Nanobody variants against a halobacterial antibiotic biosynthesis monooxygenase

The site on this antibiotic biosynthesis monooxygenase from Halobacteria posed a problem of mixed chemistry: nonpolar side chains lay among many aspartates and glutamates, whose charges are costly to remove from water. All structures and outcomes described here were computed rather than measured.

Target sequence: MSGNGADDGDDLIVRVWHGWTDPEDADAYEQFLADPDDGLLATMSGEGFLGSDLLRRDAGEEVEFVTQIWFSNYDAVREFAGENYENAHVPEPARELLARWDDEATHYHCRASQRR

Starting nanobody (VHH) sequence: EVKLVESGGGLVQPGGSLRLSCAASGGIYKLPYMGWYRQTPGKQRDLVADITLRGYTNYGDSVKGRFTISRDNTKNTVYLQMNSLKPEDTAVYYCARIKISFNYDFSKSVDYWGQGTQVTVSS

Numbering is sequential along each chain, and residues belong to the binder unless assigned to the target. In the starting model, CDR1 lay against target A28, Q31, F32, D35 and D38, CDR2 covered the helix bearing target E92 to L97, and CDR3 reached nonpolar residues around target L40, M44 and F80. Each candidate was made from, and compared with, the working design, meaning the best sequence up to that point.

1. With R to T at position 54, affinity was estimated to be lower than that of the working design. In CDR2, R54 had formed a salt bridge with target D25, lain against target E96 and L97, and made a backbone hydrogen bond to E96. The candidate could not be placed reliably, but a short, neutral threonine presumably lacked the necessary reach and charge.

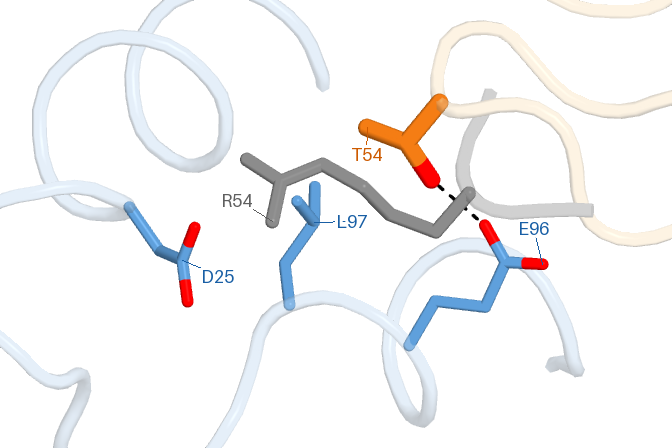
R to T at position 54 near target D25, E96 and L97, with the old side chain gray, the new one orange and target residues blue. These views use one predicted model apiece and draw its polar contacts as dashes; some don't hold up in repeat predictions, and the text doesn't count them.

2. For T to I at position 52 with I to Y at position 100, binding was expected to be weaker. T52 in CDR2 had touched target P93 and hydrogen-bonded to target E96, while I100 in CDR3 had rested on target L40 and P93. No dependable model emerged, and the mutations' effects could not be separated.

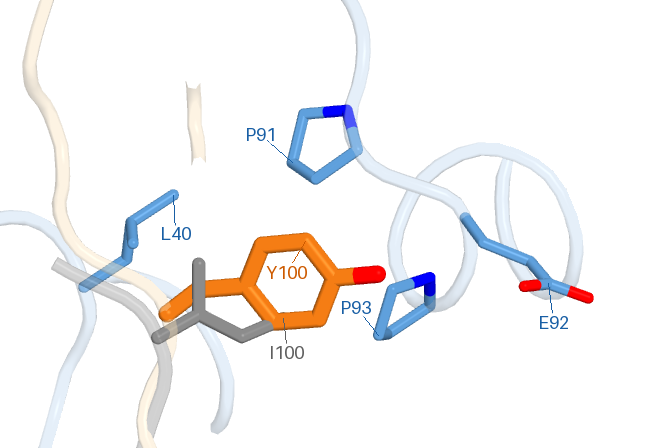
I to Y at position 100, with target L40, P91, E92 and P93.

3. With Y to M at position 33 and L to R at position 53 in place, the binder was predicted to underperform the working design. Y33 in CDR1 had leaned on target P93, and L53 in CDR2 had made a backbone hydrogen bond to target E96. Losing an aromatic ring against proline may have contributed, although the new contacts were uncertain.

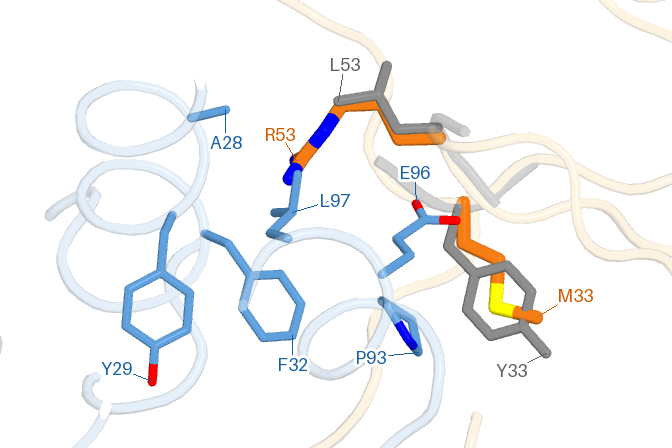
Y to M at position 33 and L to R at position 53, overlaid on the earlier pose near target F32, P93 and E96.

4. With Y to S at position 56 and F to G at position 106, the binder was modelled to grip the target about as well as before. Y56 in CDR2 had lain on target E92, whereas serine hydrogen-bonded to target E96. In CDR3, glycine gave up most of F106's contact with target H89 and P91, while N103 gained contact with target F80. Gains and losses may have balanced, and neither mutation was kept.

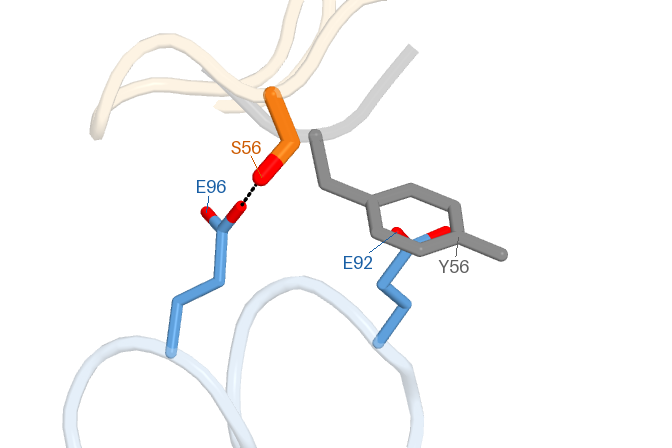
Y to S at position 56, with target E92 and E96.

5. Owing to R to W at position 54, the complex was predicted to weaken greatly. Its geometry was unresolved, but tryptophan could not have replaced the salt bridge to target D25. Since small and large neutral residues both fared worse, arginine's charge and flexibility probably mattered more than bulk.

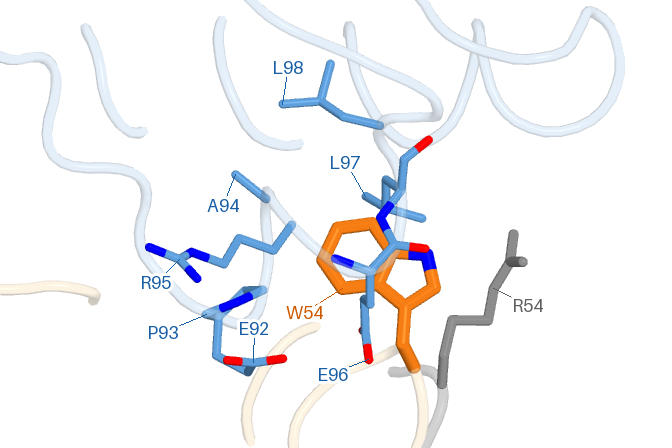
R to W at position 54, overlaid on the earlier pose beside target E92 to L98.

6. With Y to L at position 33 and I to W at position 100, estimated affinity fell below that of the working design. Both original side chains had contacted target P93, and their replacements could not be positioned with confidence. The fit around this proline may have been sensitive to shape, though either mutation could have been responsible.

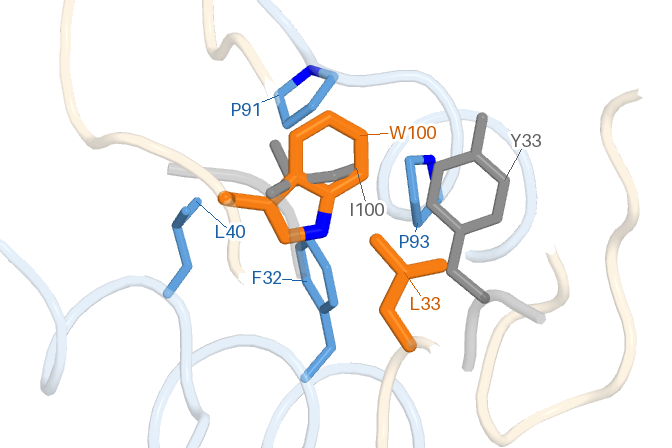
Y to L at position 33 and I to W at position 100, with target F32, L40, P91 and P93.

7. For G to E at position 55, weaker binding was expected. This CDR2 glycine had only grazed target E96, and the candidate gave no reliable structure. Glutamate may have been repelled by the acidic helix, or may have strained a turn that needed glycine.

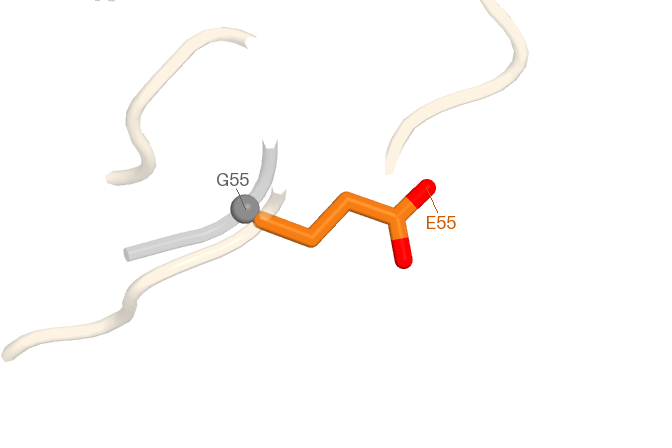
G to E at position 55, with no target residue close enough to be drawn.

8. With Y to D at position 56 in place, the binder was computed to underperform the working design. Tyrosine had rested against target E92. Aspartate's placement was uncertain, but charge repulsion was a plausible cause, since neutral serine had been tolerated in candidate 4.

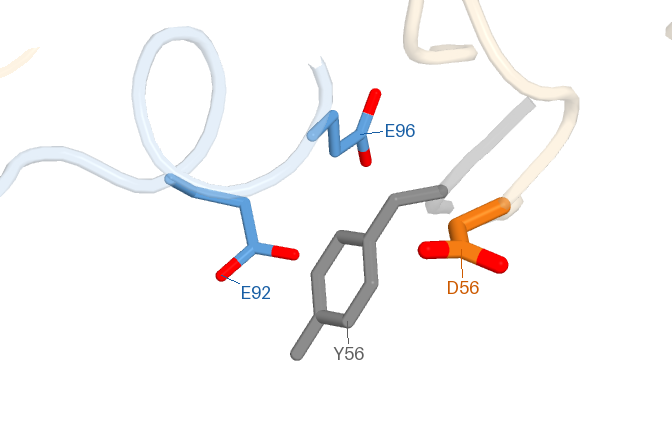
Y to D at position 56, with target E92 and E96.

9. With Y to R at both positions 56 and 104, the binder was predicted to grip the target far better. R56 kept tyrosine's contact with target E92, added a salt bridge to it and also lay against target E96. In CDR3, R104 retained the backbone hydrogen bond with target F80, lost contact with target A81 and hydrogen-bonded to the backbone of target R78. Added positive charge probably suited the acidic surface, although neither mutation was tested alone. Both entered the working design.

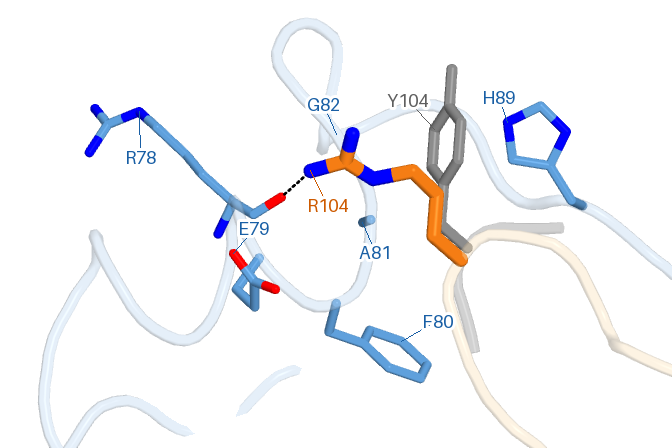
Y to R at position 104, with target R78 to G82 and H89.

10. Owing to N to V at position 103, the modelled complex weakened greatly. Asparagine in CDR3 had only brushed target F80, and valine made similarly marginal contacts around target T43 and F80. Neighbouring F102 lost its packing against target L40 and L41, suggesting an unfavorable loop shift, but other loop residues gained contacts, so the explanation remained incomplete.

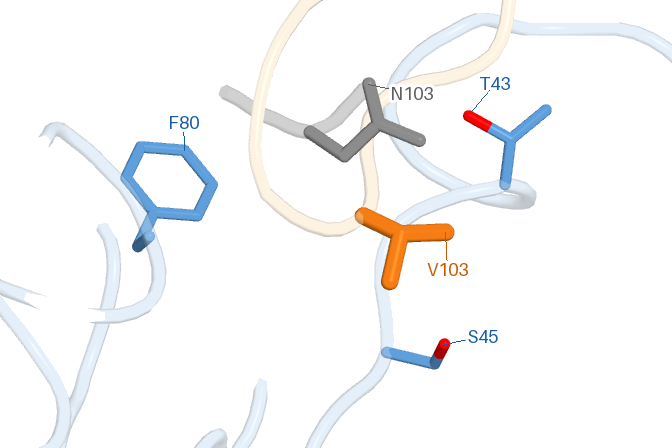
N to V at position 103, with target T43, S45 and F80.

11. With S to G at position 101 and R to Y at position 104, affinity was estimated to be far lower. S101 had scarcely reached target L40 and T43, whereas R104 had bonded to the backbone of target R78 and F80. No trustworthy arrangement was obtained. Lost charge, a floppier CDR3 or both could have accounted for the decline.

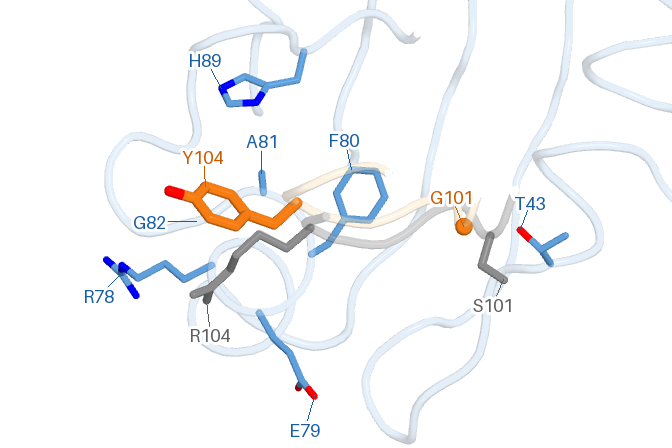
S to G at position 101 and R to Y at position 104, with target T43 and R78 to G82.

12. For K to G at position 30 with T to S at position 52, binding was expected to be far weaker. K30 in CDR1 had formed salt bridges with target D35 and D38, while glycine made no lasting contact. Serine kept the hydrogen bond to target E96 but lost threonine's packing on target E92, P93 and E96. Either loss could have been costly.

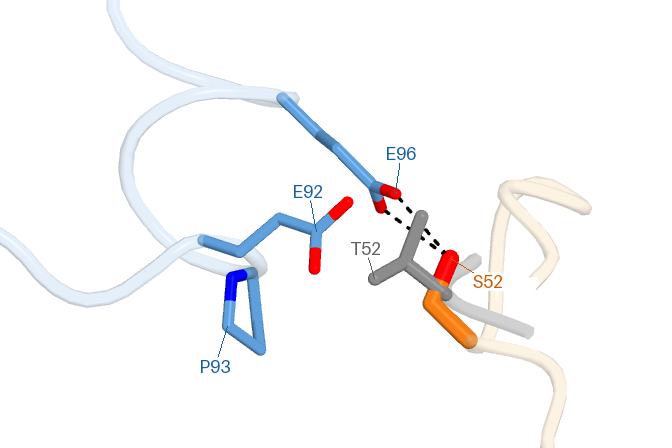
T to S at position 52, with target E92, P93 and E96.

13. With L to F at position 53 and D to N at position 111 in place, the binder was predicted to underperform the working design. Position 53 lost its backbone hydrogen bond to target E96. In CDR3, asparagine replaced a like-charge approach to target D38 with a hydrogen bond, but K30 lost its salt bridge to that residue. The losses apparently outweighed any relief of repulsion.

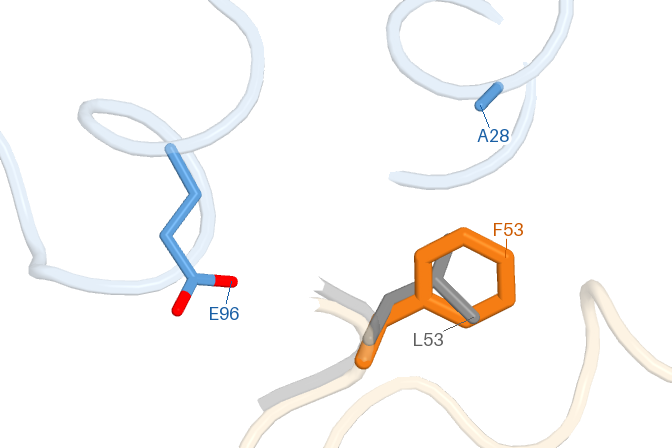
L to F at position 53, with target A28 and E96.

14. With S to L at position 101 and D to R at position 111, the computed grip on the target was about the same. Leucine made fuller contact with target T43, and arginine formed a salt bridge with target D38. However, K30 no longer paired with target D35 or D38, which may have cancelled the benefit. The working design was unchanged.

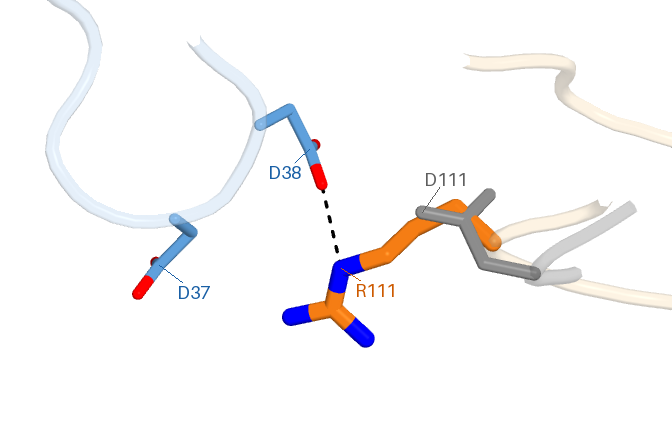
D to R at position 111, with target D37 and D38.

15. Owing to R to N at position 54 together with R to Y at position 97, the complex was expected to weaken greatly. R54 had paired with target D25, and R97 in CDR3 with target D38. The candidate's binding mode was unclear, but removing these complementary charges was a likely cause.

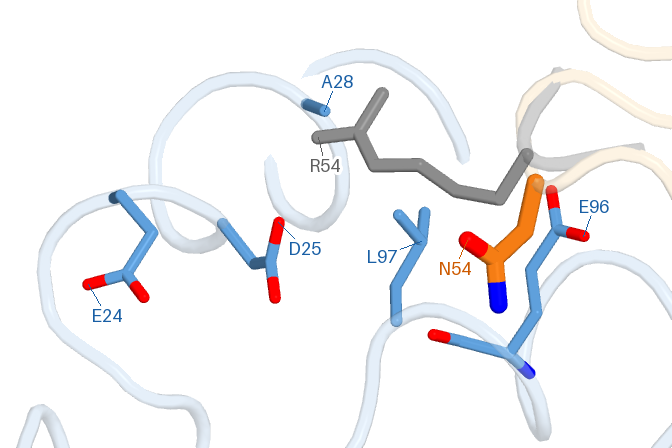
R to N at position 54, overlaid on the earlier pose near target D25, E96 and L97.

16. With T to L at position 52, affinity was estimated to be higher than that of the working design. Leucine gave up threonine's hydrogen bond but still lay against target E92, P93 and E96, while G55 and R56 gained backbone hydrogen bonds to target E96. It may have seated CDR2 better on the helix. The similar isoleucine in candidate 2 had differed in branching and come with another mutation. L52 was carried forward.

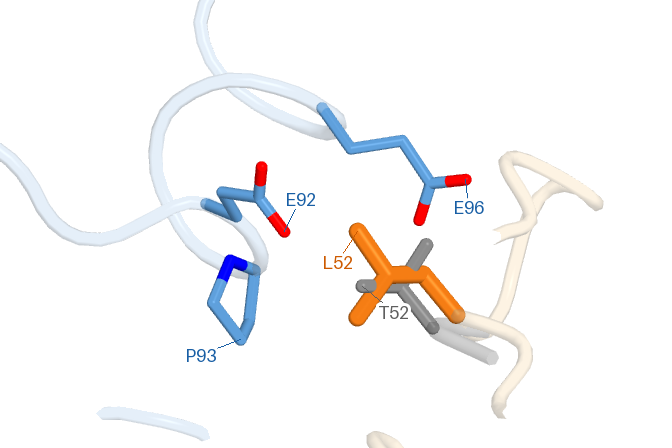
T to L at position 52, with target E92, P93 and E96.

17. For F to Y at position 102, stronger binding was expected. Phenylalanine in CDR3 had nestled among target L40, L41, M44, I69 and F80. Of these, tyrosine retained only M44 and F80, but it kept the backbone hydrogen bond to target T43 and added a hydrogen bond to the backbone of target F80. That polar anchor, perhaps helped by new contact between I100 and target F32, seemed to outweigh the lost packing. Y102 was kept.

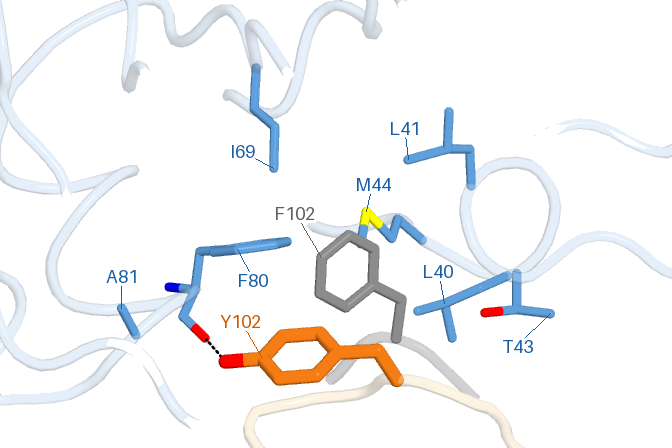
F to Y at position 102, with target L40, T43, M44, I69 and F80.

Candidate 17 was the best design overall, carrying L52, R56, Y102 and R104. It was predicted to bind far better than the starting nanobody, and its interface was modelled with confidence.

Final sequence: EVKLVESGGGLVQPGGSLRLSCAASGGIYKLPYMGWYRQTPGKQRDLVADILLRGRTNYGDSVKGRFTISRDNTKNTVYLQMNSLKPEDTAVYYCARIKISYNRDFSKSVDYWGQGTQVTVSS

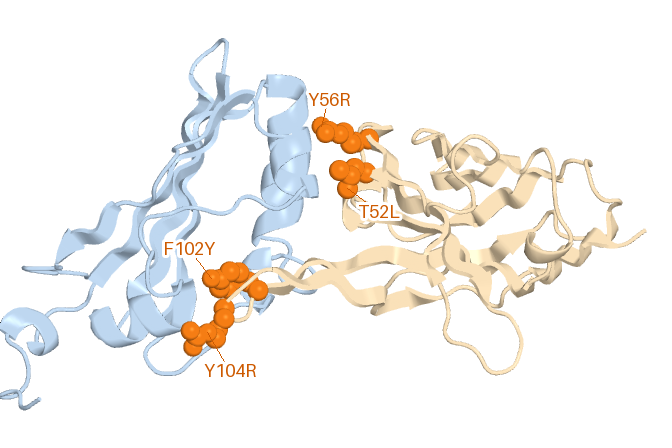
The whole final complex, with the target pale blue, the binder pale orange and side chains that differ from the start as orange spheres.

Overall, the predictions favored long, positively charged side chains facing the target's acids: K30 at target D35 and D38, R54 at target D25, and R97 at target D38. Of these, only R54 was tested alone. Arginines at positions 56 and 104 were favored as a pair. In the final model, R104 formed a salt bridge with target E79, while R56 had a backbone hydrogen bond to target E96 and no longer its earlier salt bridge.

Between these charges, the predictions favored leucine at position 52, alongside Y33 and I100 around target P93, with the CDR2 backbone bonded to target E96. At position 102 they favored an aromatic ring able to donate a hydrogen bond near target F80. They disfavored neutral replacements for R54, acidic residues at positions 55 and 56, valine at position 103 and, in paired mutations, large aromatics at position 100. An added salt bridge brought no predicted gain when existing ones were lost with it.